Ranking nanobody variants against the XisI protein

Our target is the bacterial XisI protein: MDKITEYKTIVSALVTEIAEMTPADEQAETQLIIDNERGHYLLFSVGWQQNRREYLPFVHIDIQPNGRVYIQHDGTDLKIALLLVEKGIPKQDIVLAFQAPHRRHLIGEFAVA

Our starting nanobody, numbered sequentially along its chain, is: QLQLVESGGGLVQPGGSLRLSCEASGKILSLGGAYWYRQAPGKQRELVAFITKGGTGTYADSVKGRFTISRDNAKNTVYLQMNSLRPEDTAIYYCAKLLKVQGTLIGIWGKGTPVTVSS

The predicted pose of the binder on its target:
Amino acid sequence: MDKITEYKTIVSALVTEIAEMTPADEQAETQLIIDNERGHYLLFSVGWQQNRREYLPFVHIDIQPNGRVYIQHDGTDLKIALLLVEKGIPKQDIVLAFQAPHRRHLIGEFAVA
Amino acid sequence: QLQLVESGGGLVQPGGSLRLSCEASGKILSLGGAYWYRQAPGKQRELVAFITKGGTGTYADSVKGRFTISRDNAKNTVYLQMNSLRPEDTAIYYCAKLLKVQGTLIGIWGKGTPVTVSS
């Protein structure tokens, strides 16, 4: 199994576990959106909280053709980057893309691009 | 489908002990911490204890020193050891696996296990 396919398996499993922890209620549901071919993995909360529209992307991970995993957004308290390391993706293959590119080298152990 | 199932509740005399169990389907406990809440009749649900992924327990003041939360990752189970029980501990006890999403706690709740402390 090549690196990108392995990372897709790991990321897909993680976002599925998160989706299973955030079940729908009467007001909102978690929508899991996976494009394995293009390497996009997203979780949305979609619905209505009384009179307020609930439309919130709360997880977004991309796997790019360079073989790196980009965390575009982590709106959870799970620290998704560390969970990915725990599941076998080395830190040098993870980009904290929610930080501006010029600030990423301040983190030291993660990839800058 | 992921579920949390509580057990170990029942009727106990004041000063007695009970051990509650919360068994999770799948590997849900590998993602962060877990909670015990309780709800007495006519009252709001209140936090009793929280355990981190690493096993550190945190407790409400009303139960500190009497209750101990623990976890067994191999069995995918969280426990609440309740000692020196008092009538005010009477409630339905709920296990929960919650995560914080943009400041809001969301997640999975068990159906609850009733505990009655009565002389």
């Amino acid at each position: 199994m090549d690196k990108i396919t392995e990372y897709k398996t790991i990321v897909s499993a993680l976002v599925t576990e998160i989706a299973e922890m955030t079940p729908a209620d009467e007001q909102a549901e978690t929508q899991l959106i996976i494009d394995n071919e293009r390497g996009h993995y997203l979780l949305f909360s979609v619905g209505w909280q009384q009179n307020r529209r609930e439309y919130l992307p709360f997880v977004h991970i991309d796997i790019q053709p360079n073989g790196r995993v980009y965390i575009q957004h982590d709106g959870t308290d799970l620290k998704i980057a560390l969970l990915l390391v725990e599941k076998g993706i080395p830190k040098q293959d993870i980009v904290l893309a929610f930080q501006a590119p010029h600030r990423r080298h301040l983190i030291g152990e993660f990839a800058v691009a | 489908q992921l579920q949390l199932v509580e057990s170990g509740g029942g009727l106990v005399q004041p000063g007695g002990s009970l051990r509650l169990s919360c068994e999770a389907s799948g590997k849900i406990l590998s993602l962060g911490g877990a909670y015990w809440y309780r709800q007495a009749p006519g009252k709001q649900r209140e936090l009793v204890a929280f355990i981190t992924k690493g096993g550190t327990g945190t407790y409400a003041d009303s139960v500190k020193g009497r209750f101990t939360i623990s976890r067994d990752n191999a069995k995918n189970t969280v426990y609440l050891q309740m000692n020196s029980l008092r009538p005010e501990d009477t409630a339905i006890y709920y296990c929960a696996k919650l995560l914080k999403v943009q400041g809001t706690l969301i997640g999975i709740w068990g159906k609850g296990t009733p505990v009655t402390v009565s002389s």

Every structure and binding outcome here is computed rather than measured.

We begin with S30Q and G32L in the binder's CDR1 loop. Ser30 has no steady partner, and Gly32 just grazes the target's Leu78. Should this pair be adopted, the target is predicted to be held more weakly, so we keep the starting design. The variant cannot be placed reliably, leaving no contacts to explain why.

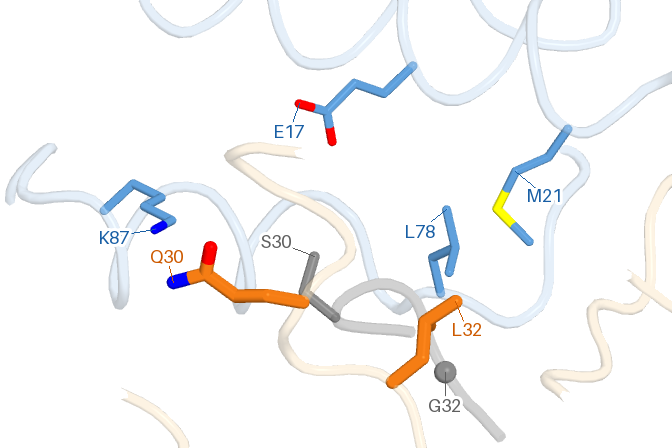
S30Q and G32L near target Glu17, Met21 and Leu78, with old side chains gray, new ones orange and target residues blue. Here and below, any dashes link polar atoms that lie close in one sampled model; the text counts only contacts that most of the models share.

Next come V101I and I106T in CDR3, where Val101 rests against the target's Phe58 and Ile106 against its Thr22. These substitutions render the binder more potent in predicted binding, and both carry forward. Ile101 still meets Phe58, while Thr106 only brushes Thr22. The larger isoleucine may cover the aromatic ring better, though either change could be responsible.

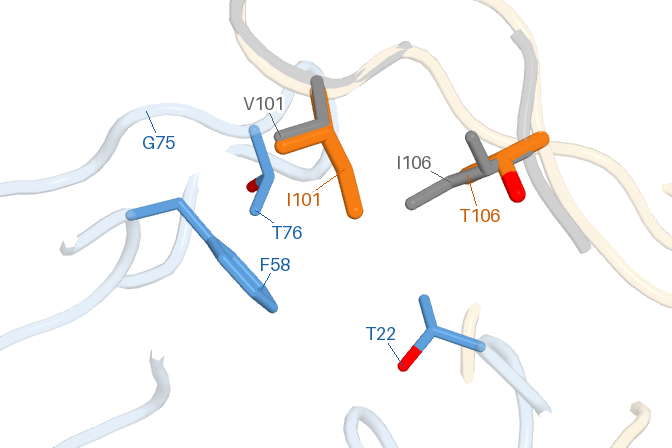
V101I and I106T with target Thr22, Phe58, Gly75 and Thr76.

Now we pair I101V with G107N. Ile101 touches the target's Phe58, and Gly107 skims its Met21 and Pro23. Here's what this does to the binder: it sharply lowers predicted affinity, and we keep neither change. No reliable complex emerges. Since the starting design accommodates valine, the likelier trouble is asparagine, where the loop may need glycine's small size or flexibility.

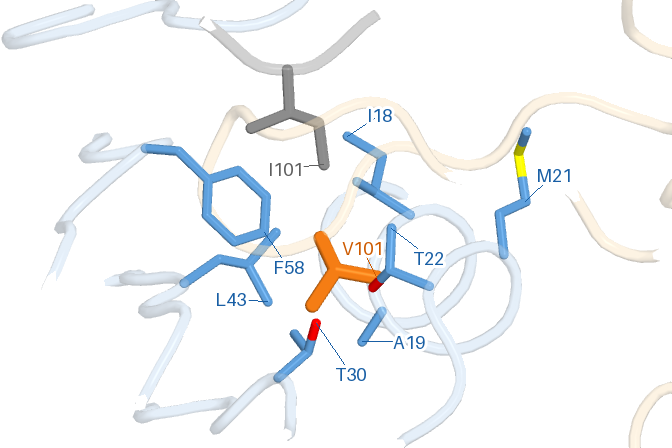
I101V overlaid on the earlier design's pose, with target Ile18, Leu43 and Phe58.

Back in CDR1, we take I28L and S30G. Ile28 lightly touches the target's Met21, as Ser30 does its Glu17 and Lys87. With these substitutions, computed binding comes out about equal to the best design so far, which stays in place. Neither new residue makes steady contact, suggesting those light touches contribute little.

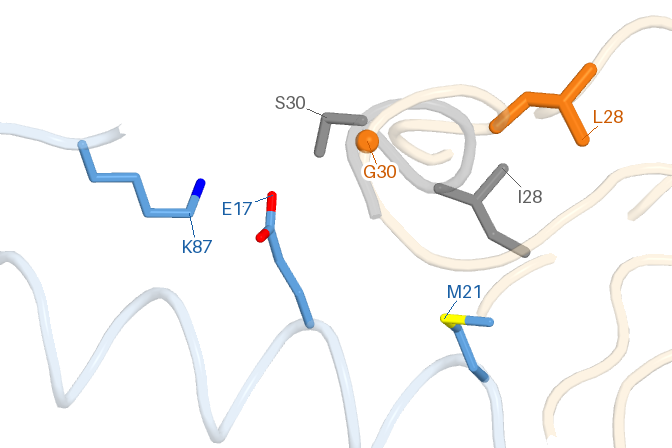
I28L and S30G with target Glu17, Met21 and Lys87.

The next step is Q102E with I108T, in CDR3. Gln102 lies against the target's Leu56 and hydrogen-bonds to its His73 and Gly75 backbone, while Ile108 covers its Met21 and Pro23. Introducing the pair raises predicted affinity, and we adopt both. Glu102 keeps those contacts and also settles against Phe58 and Gly75. Thr108 hydrogen-bonds to the Met21 backbone, and the binder's Leu2 gains a backbone bond with target Glu20. A carboxylate may be a better partner for His73, but its effect isn't isolated.

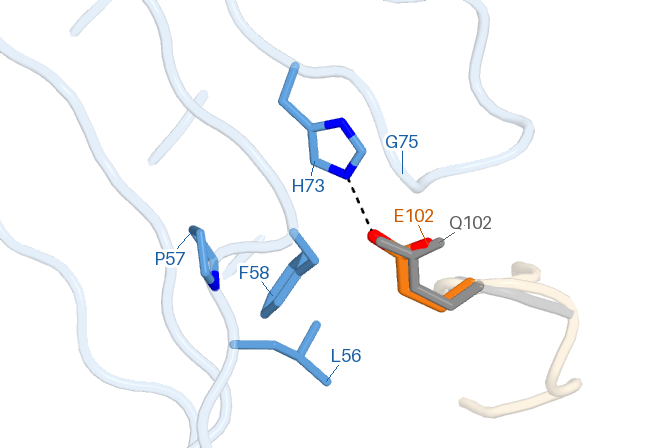
Q102E with target Leu56, Phe58, His73 and Gly75.

Consider K100V and E102L. Lys100 leans on the target's Asp77 and binds it through backbone hydrogen bonds, while Glu102 bonds to its His73. Should these be adopted, we expect the target to be held more weakly, so we leave them. Val100 preserves the Asp77 contacts, but Leu102, though still against Leu56 and Phe58, cannot hydrogen-bond to His73. That is the likely cost.

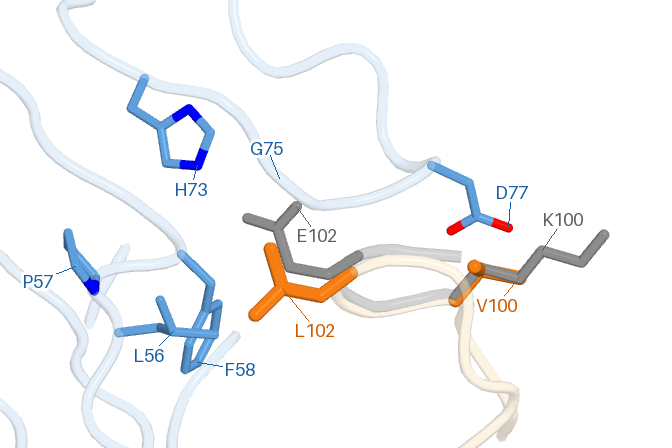
K100V and E102L with target Leu56, Phe58, His73 and Asp77.

Now take L31Y and K100G. Leu31, in CDR1, sits against Glu17, Ile18 and Met21 on a target helix, and Lys100 holds the target's Asp77. The pair renders the binder far less potent in modelled binding and is dropped. Tyr31 hydrogen-bonds to target Glu17 and Lys87, but Gly100 almost lets go of Asp77, which bonds to the binder's Tyr35 and Leu99 instead. The binder's Leu2 and Ser30 also lose their hydrogen bonds. A bulky ring and a looser loop may together shift the interface.

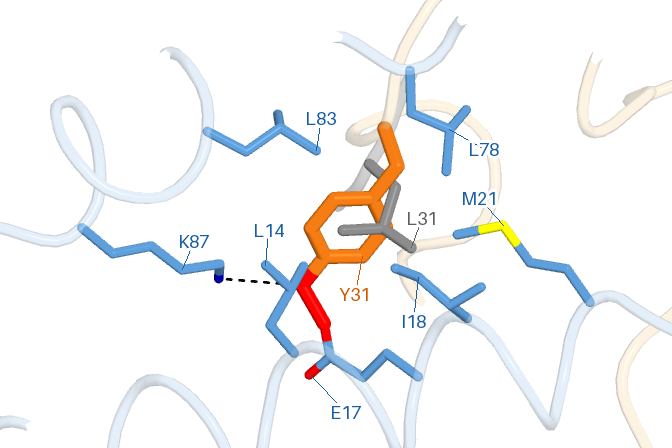
L31Y with target Glu17, Met21, Leu83 and Lys87.

We turn to K53N and L98I. Lys53, in CDR2, forms a salt bridge with the target's Glu86, and Leu98, in CDR3, grazes its Met21. Here's what the pair does: it greatly lowers predicted affinity, so neither stays. Asn53 scarcely reaches Glu86, Ile98 has no steady contact, and the binder's Thr108 loses its bond to Met21. Removing the charge pair plausibly explains much of this.

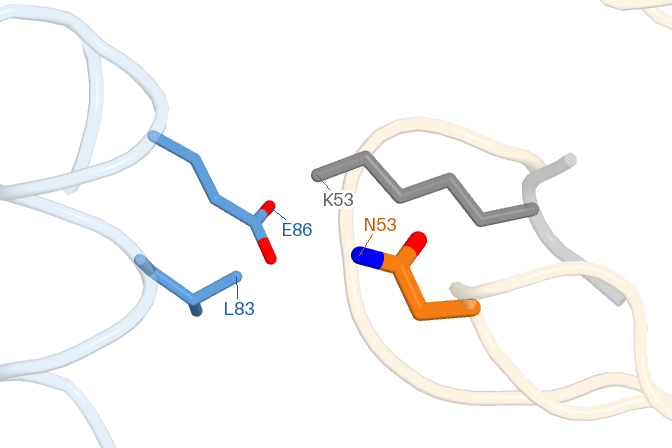
K53N with target Leu83 and Glu86.

What about L31A with K53H? Leu31 again starts against the target's Glu17, Ile18 and Met21, and Lys53 against its Glu86. With these changes, predicted binding comes out weaker than for the best design so far, which we retain. Ala31 touches only Glu17, adding a backbone hydrogen bond, and His53 offers Glu86 a hydrogen bond in place of the salt bridge. Lost hydrophobic contact and lost charge may both matter.

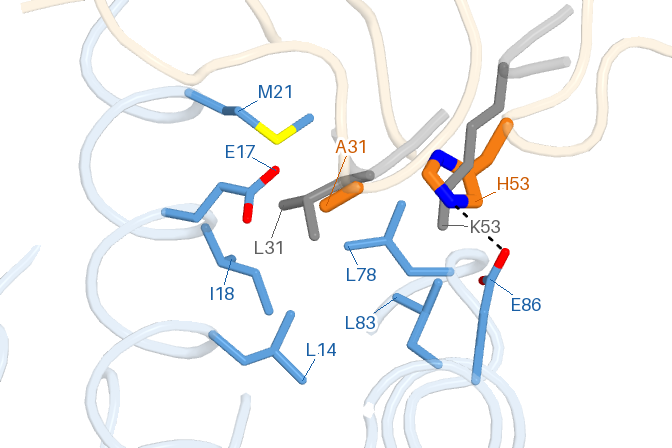
L31A and K53H with target Glu17, Ile18, Met21 and Glu86.

Next are K27R and T108W. Lys27, in CDR1, brushes the target's Glu17, and Thr108 bonds to its Met21 backbone. Introducing them keeps computed affinity about the same, and they aren't carried forward. Arg27 forms a salt bridge with Glu17, while Trp108 covers Met21 and Pro23 and bonds to the Glu20 backbone. However, the binder's Leu2, Ser30 and Lys97 lose contacts, so gains and losses may cancel.

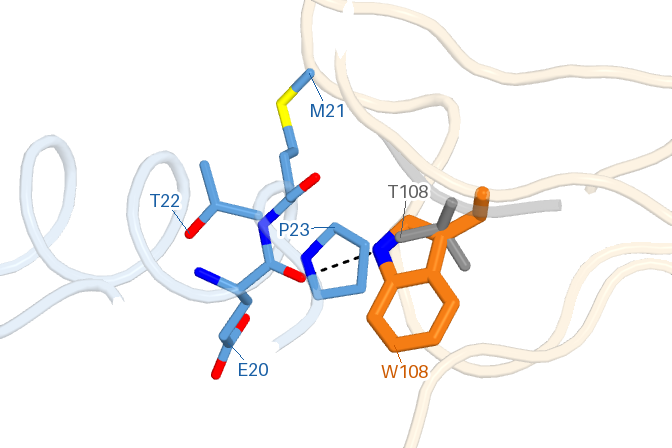
T108W with target Glu20, Met21, Thr22 and Pro23.

This step combines S30A and L99E. Ser30 now hydrogen-bonds to the target's Glu17, and Leu99, in CDR3, nestles against its Met21 and Leu78. Should these be adopted, the target is predicted to be held far more weakly, so we set them aside. There is no trustworthy structure to inspect, but a charge among those hydrophobic side chains is probably costly, and alanine lacks serine's hydroxyl.

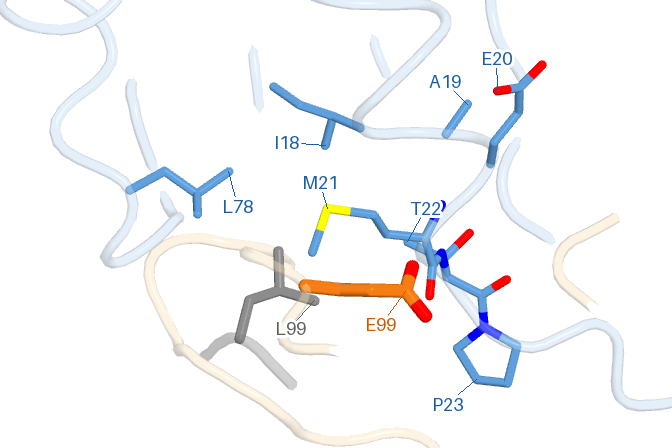
L99E overlaid on the earlier design's pose, with target Ile18, Met21 and Leu78.

Now we have K100R and T108I. Lys100 engages the target's Asp77, and Thr108 its Met21 backbone. These substitutions render the binder more potent in predicted binding, and we keep both. Arg100 makes the same Asp77 contacts, while Ile108 trades the hydrogen bond for packing against Met21 and Thr22. The contacts don't settle the cause: arginine may suit the acidic neighbor, or isoleucine may add useful hydrophobic surface.

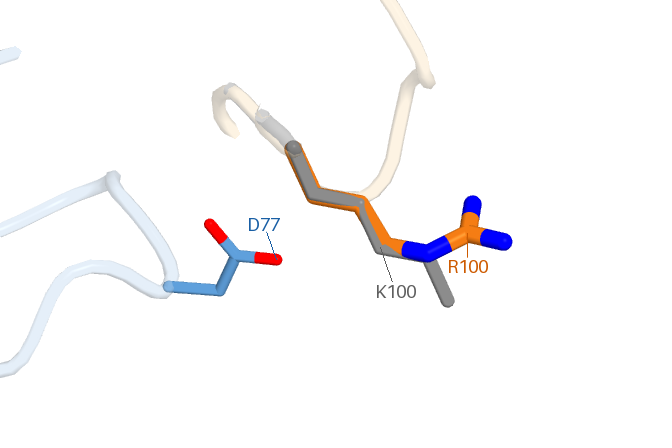
K100R with target Asp77.

From there we try S30D and R100Y. Ser30 bonds to the target's Glu17, and Arg100 to its Asp77. Here's what that does: it lowers expected affinity steeply, and both are discarded. The binding arrangement is uncertain, but aspartate could repel Glu17, and tyrosine removes a positive charge beside Asp77.

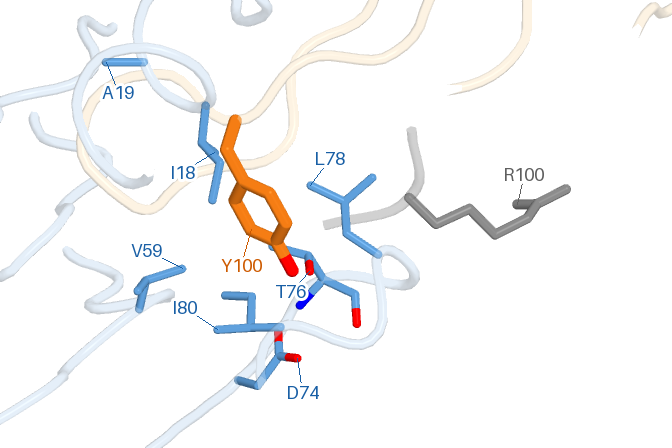
R100Y overlaid on the earlier design's pose, with target Asp74, Thr76 and Leu78.

Take L31T and I108Y. Leu31 now contacts the target's Glu17, Ile18, Met21, Leu78 and Leu83, and Ile108 its Met21 and Thr22. With this pair, modelled binding comes out far weaker than for the best design so far, which stands. Thr31 hydrogen-bonds to Glu17 but loses Ile18 and Leu83. Tyr108 bonds to the backbone of Glu20 and Thr22, while the binder's Leu2 loses its Glu20 bond. The new polar contacts apparently cannot repay those losses.

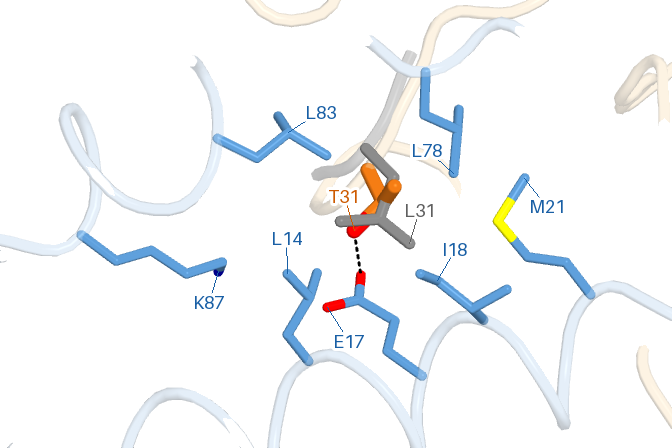
L31T with target Glu17, Ile18, Met21, Leu78 and Leu83.

We move to L99I and E102Y. Leu99 touches the target's Met21, Thr76 and Leu78, and Glu102 its Leu56, His73 and Gly75. Introducing these lowers predicted affinity, so we pass on both. Ile99 exchanges Thr76 for Thr22, and Tyr102 keeps the His73 bond while adding Phe58 and a bond to the Pro57 backbone. The binder's Leu2 touches Glu20 but no longer bonds to it. These contacts offer no clear explanation.

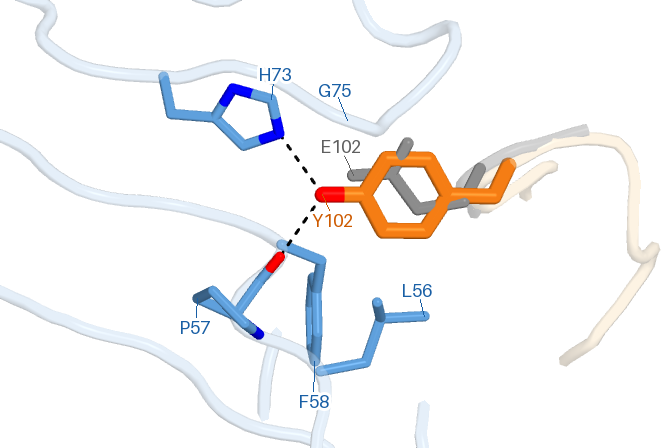
E102Y with target Leu56, Pro57, Phe58, His73 and Gly75.

Now consider L31K and G107A. Leu31 occupies the target's patch around Ile18, Met21 and Leu83, and Gly107 skims its Met21 and Pro23. Should these be adopted, we expect the target to be held much more weakly, and neither is kept. The variant has no dependable placement. Burying lysine's charge, crowding the glycine site, or both could be responsible.

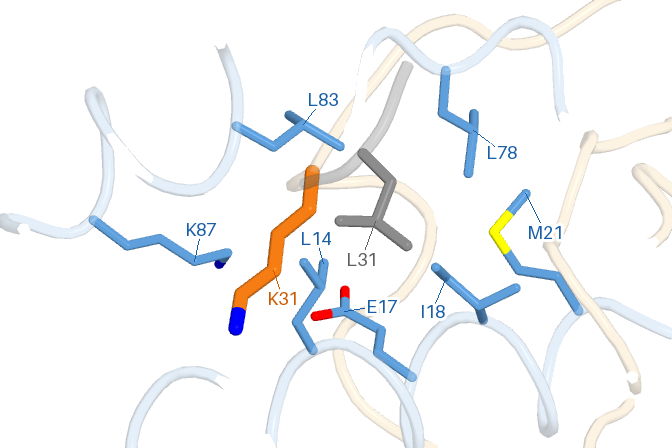
L31K overlaid on the earlier design's pose, with target Ile18, Met21, Leu78 and Leu83.

The top-ranked variant therefore carries K100R, V101I, Q102E and I106T, with position 108 back at isoleucine. Its predicted binding is far better than the starting design's, and its modelled interface is moderately confident.

Its sequence is: QLQLVESGGGLVQPGGSLRLSCEASGKILSLGGAYWYRQAPGKQRELVAFITKGGTGTYADSVKGRFTISRDNAKNTVYLQMNSLRPEDTAIYYCAKLLRIEGTLTGIWGKGTPVTVSS

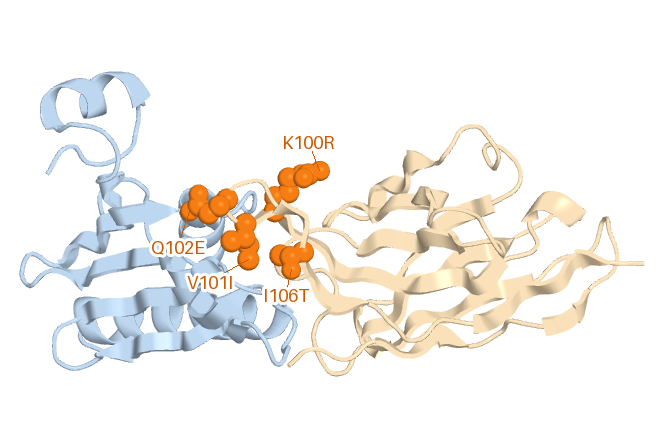
The whole final complex, with the target pale blue, the binder pale orange and side chains that differ from the start as orange spheres.

So what does this target want? Because substitutions come in pairs, individual preferences remain inferences. The predictions favor leucine at binder positions 31 and 99, against the hydrophobic surface around target Met21 and Leu78, and isoleucine at 101 against Phe58. Around that core they favor Lys53 opposite target Glu86, Glu102 bonding to target His73, Ser30 bonding to target Glu17, and a positive residue at 100 whose backbone engages Asp77. Binder position 108 appears more tolerant, accepting isoleucine, threonine or tryptophan.

The predictions argue against charge in the hydrophobic core, shrinking or enlarging the binder's Leu31, removing its positive charges at 53 and 100, and replacing its Gly107. They favor preserving that core fit over adding hydrogen bonds at its expense.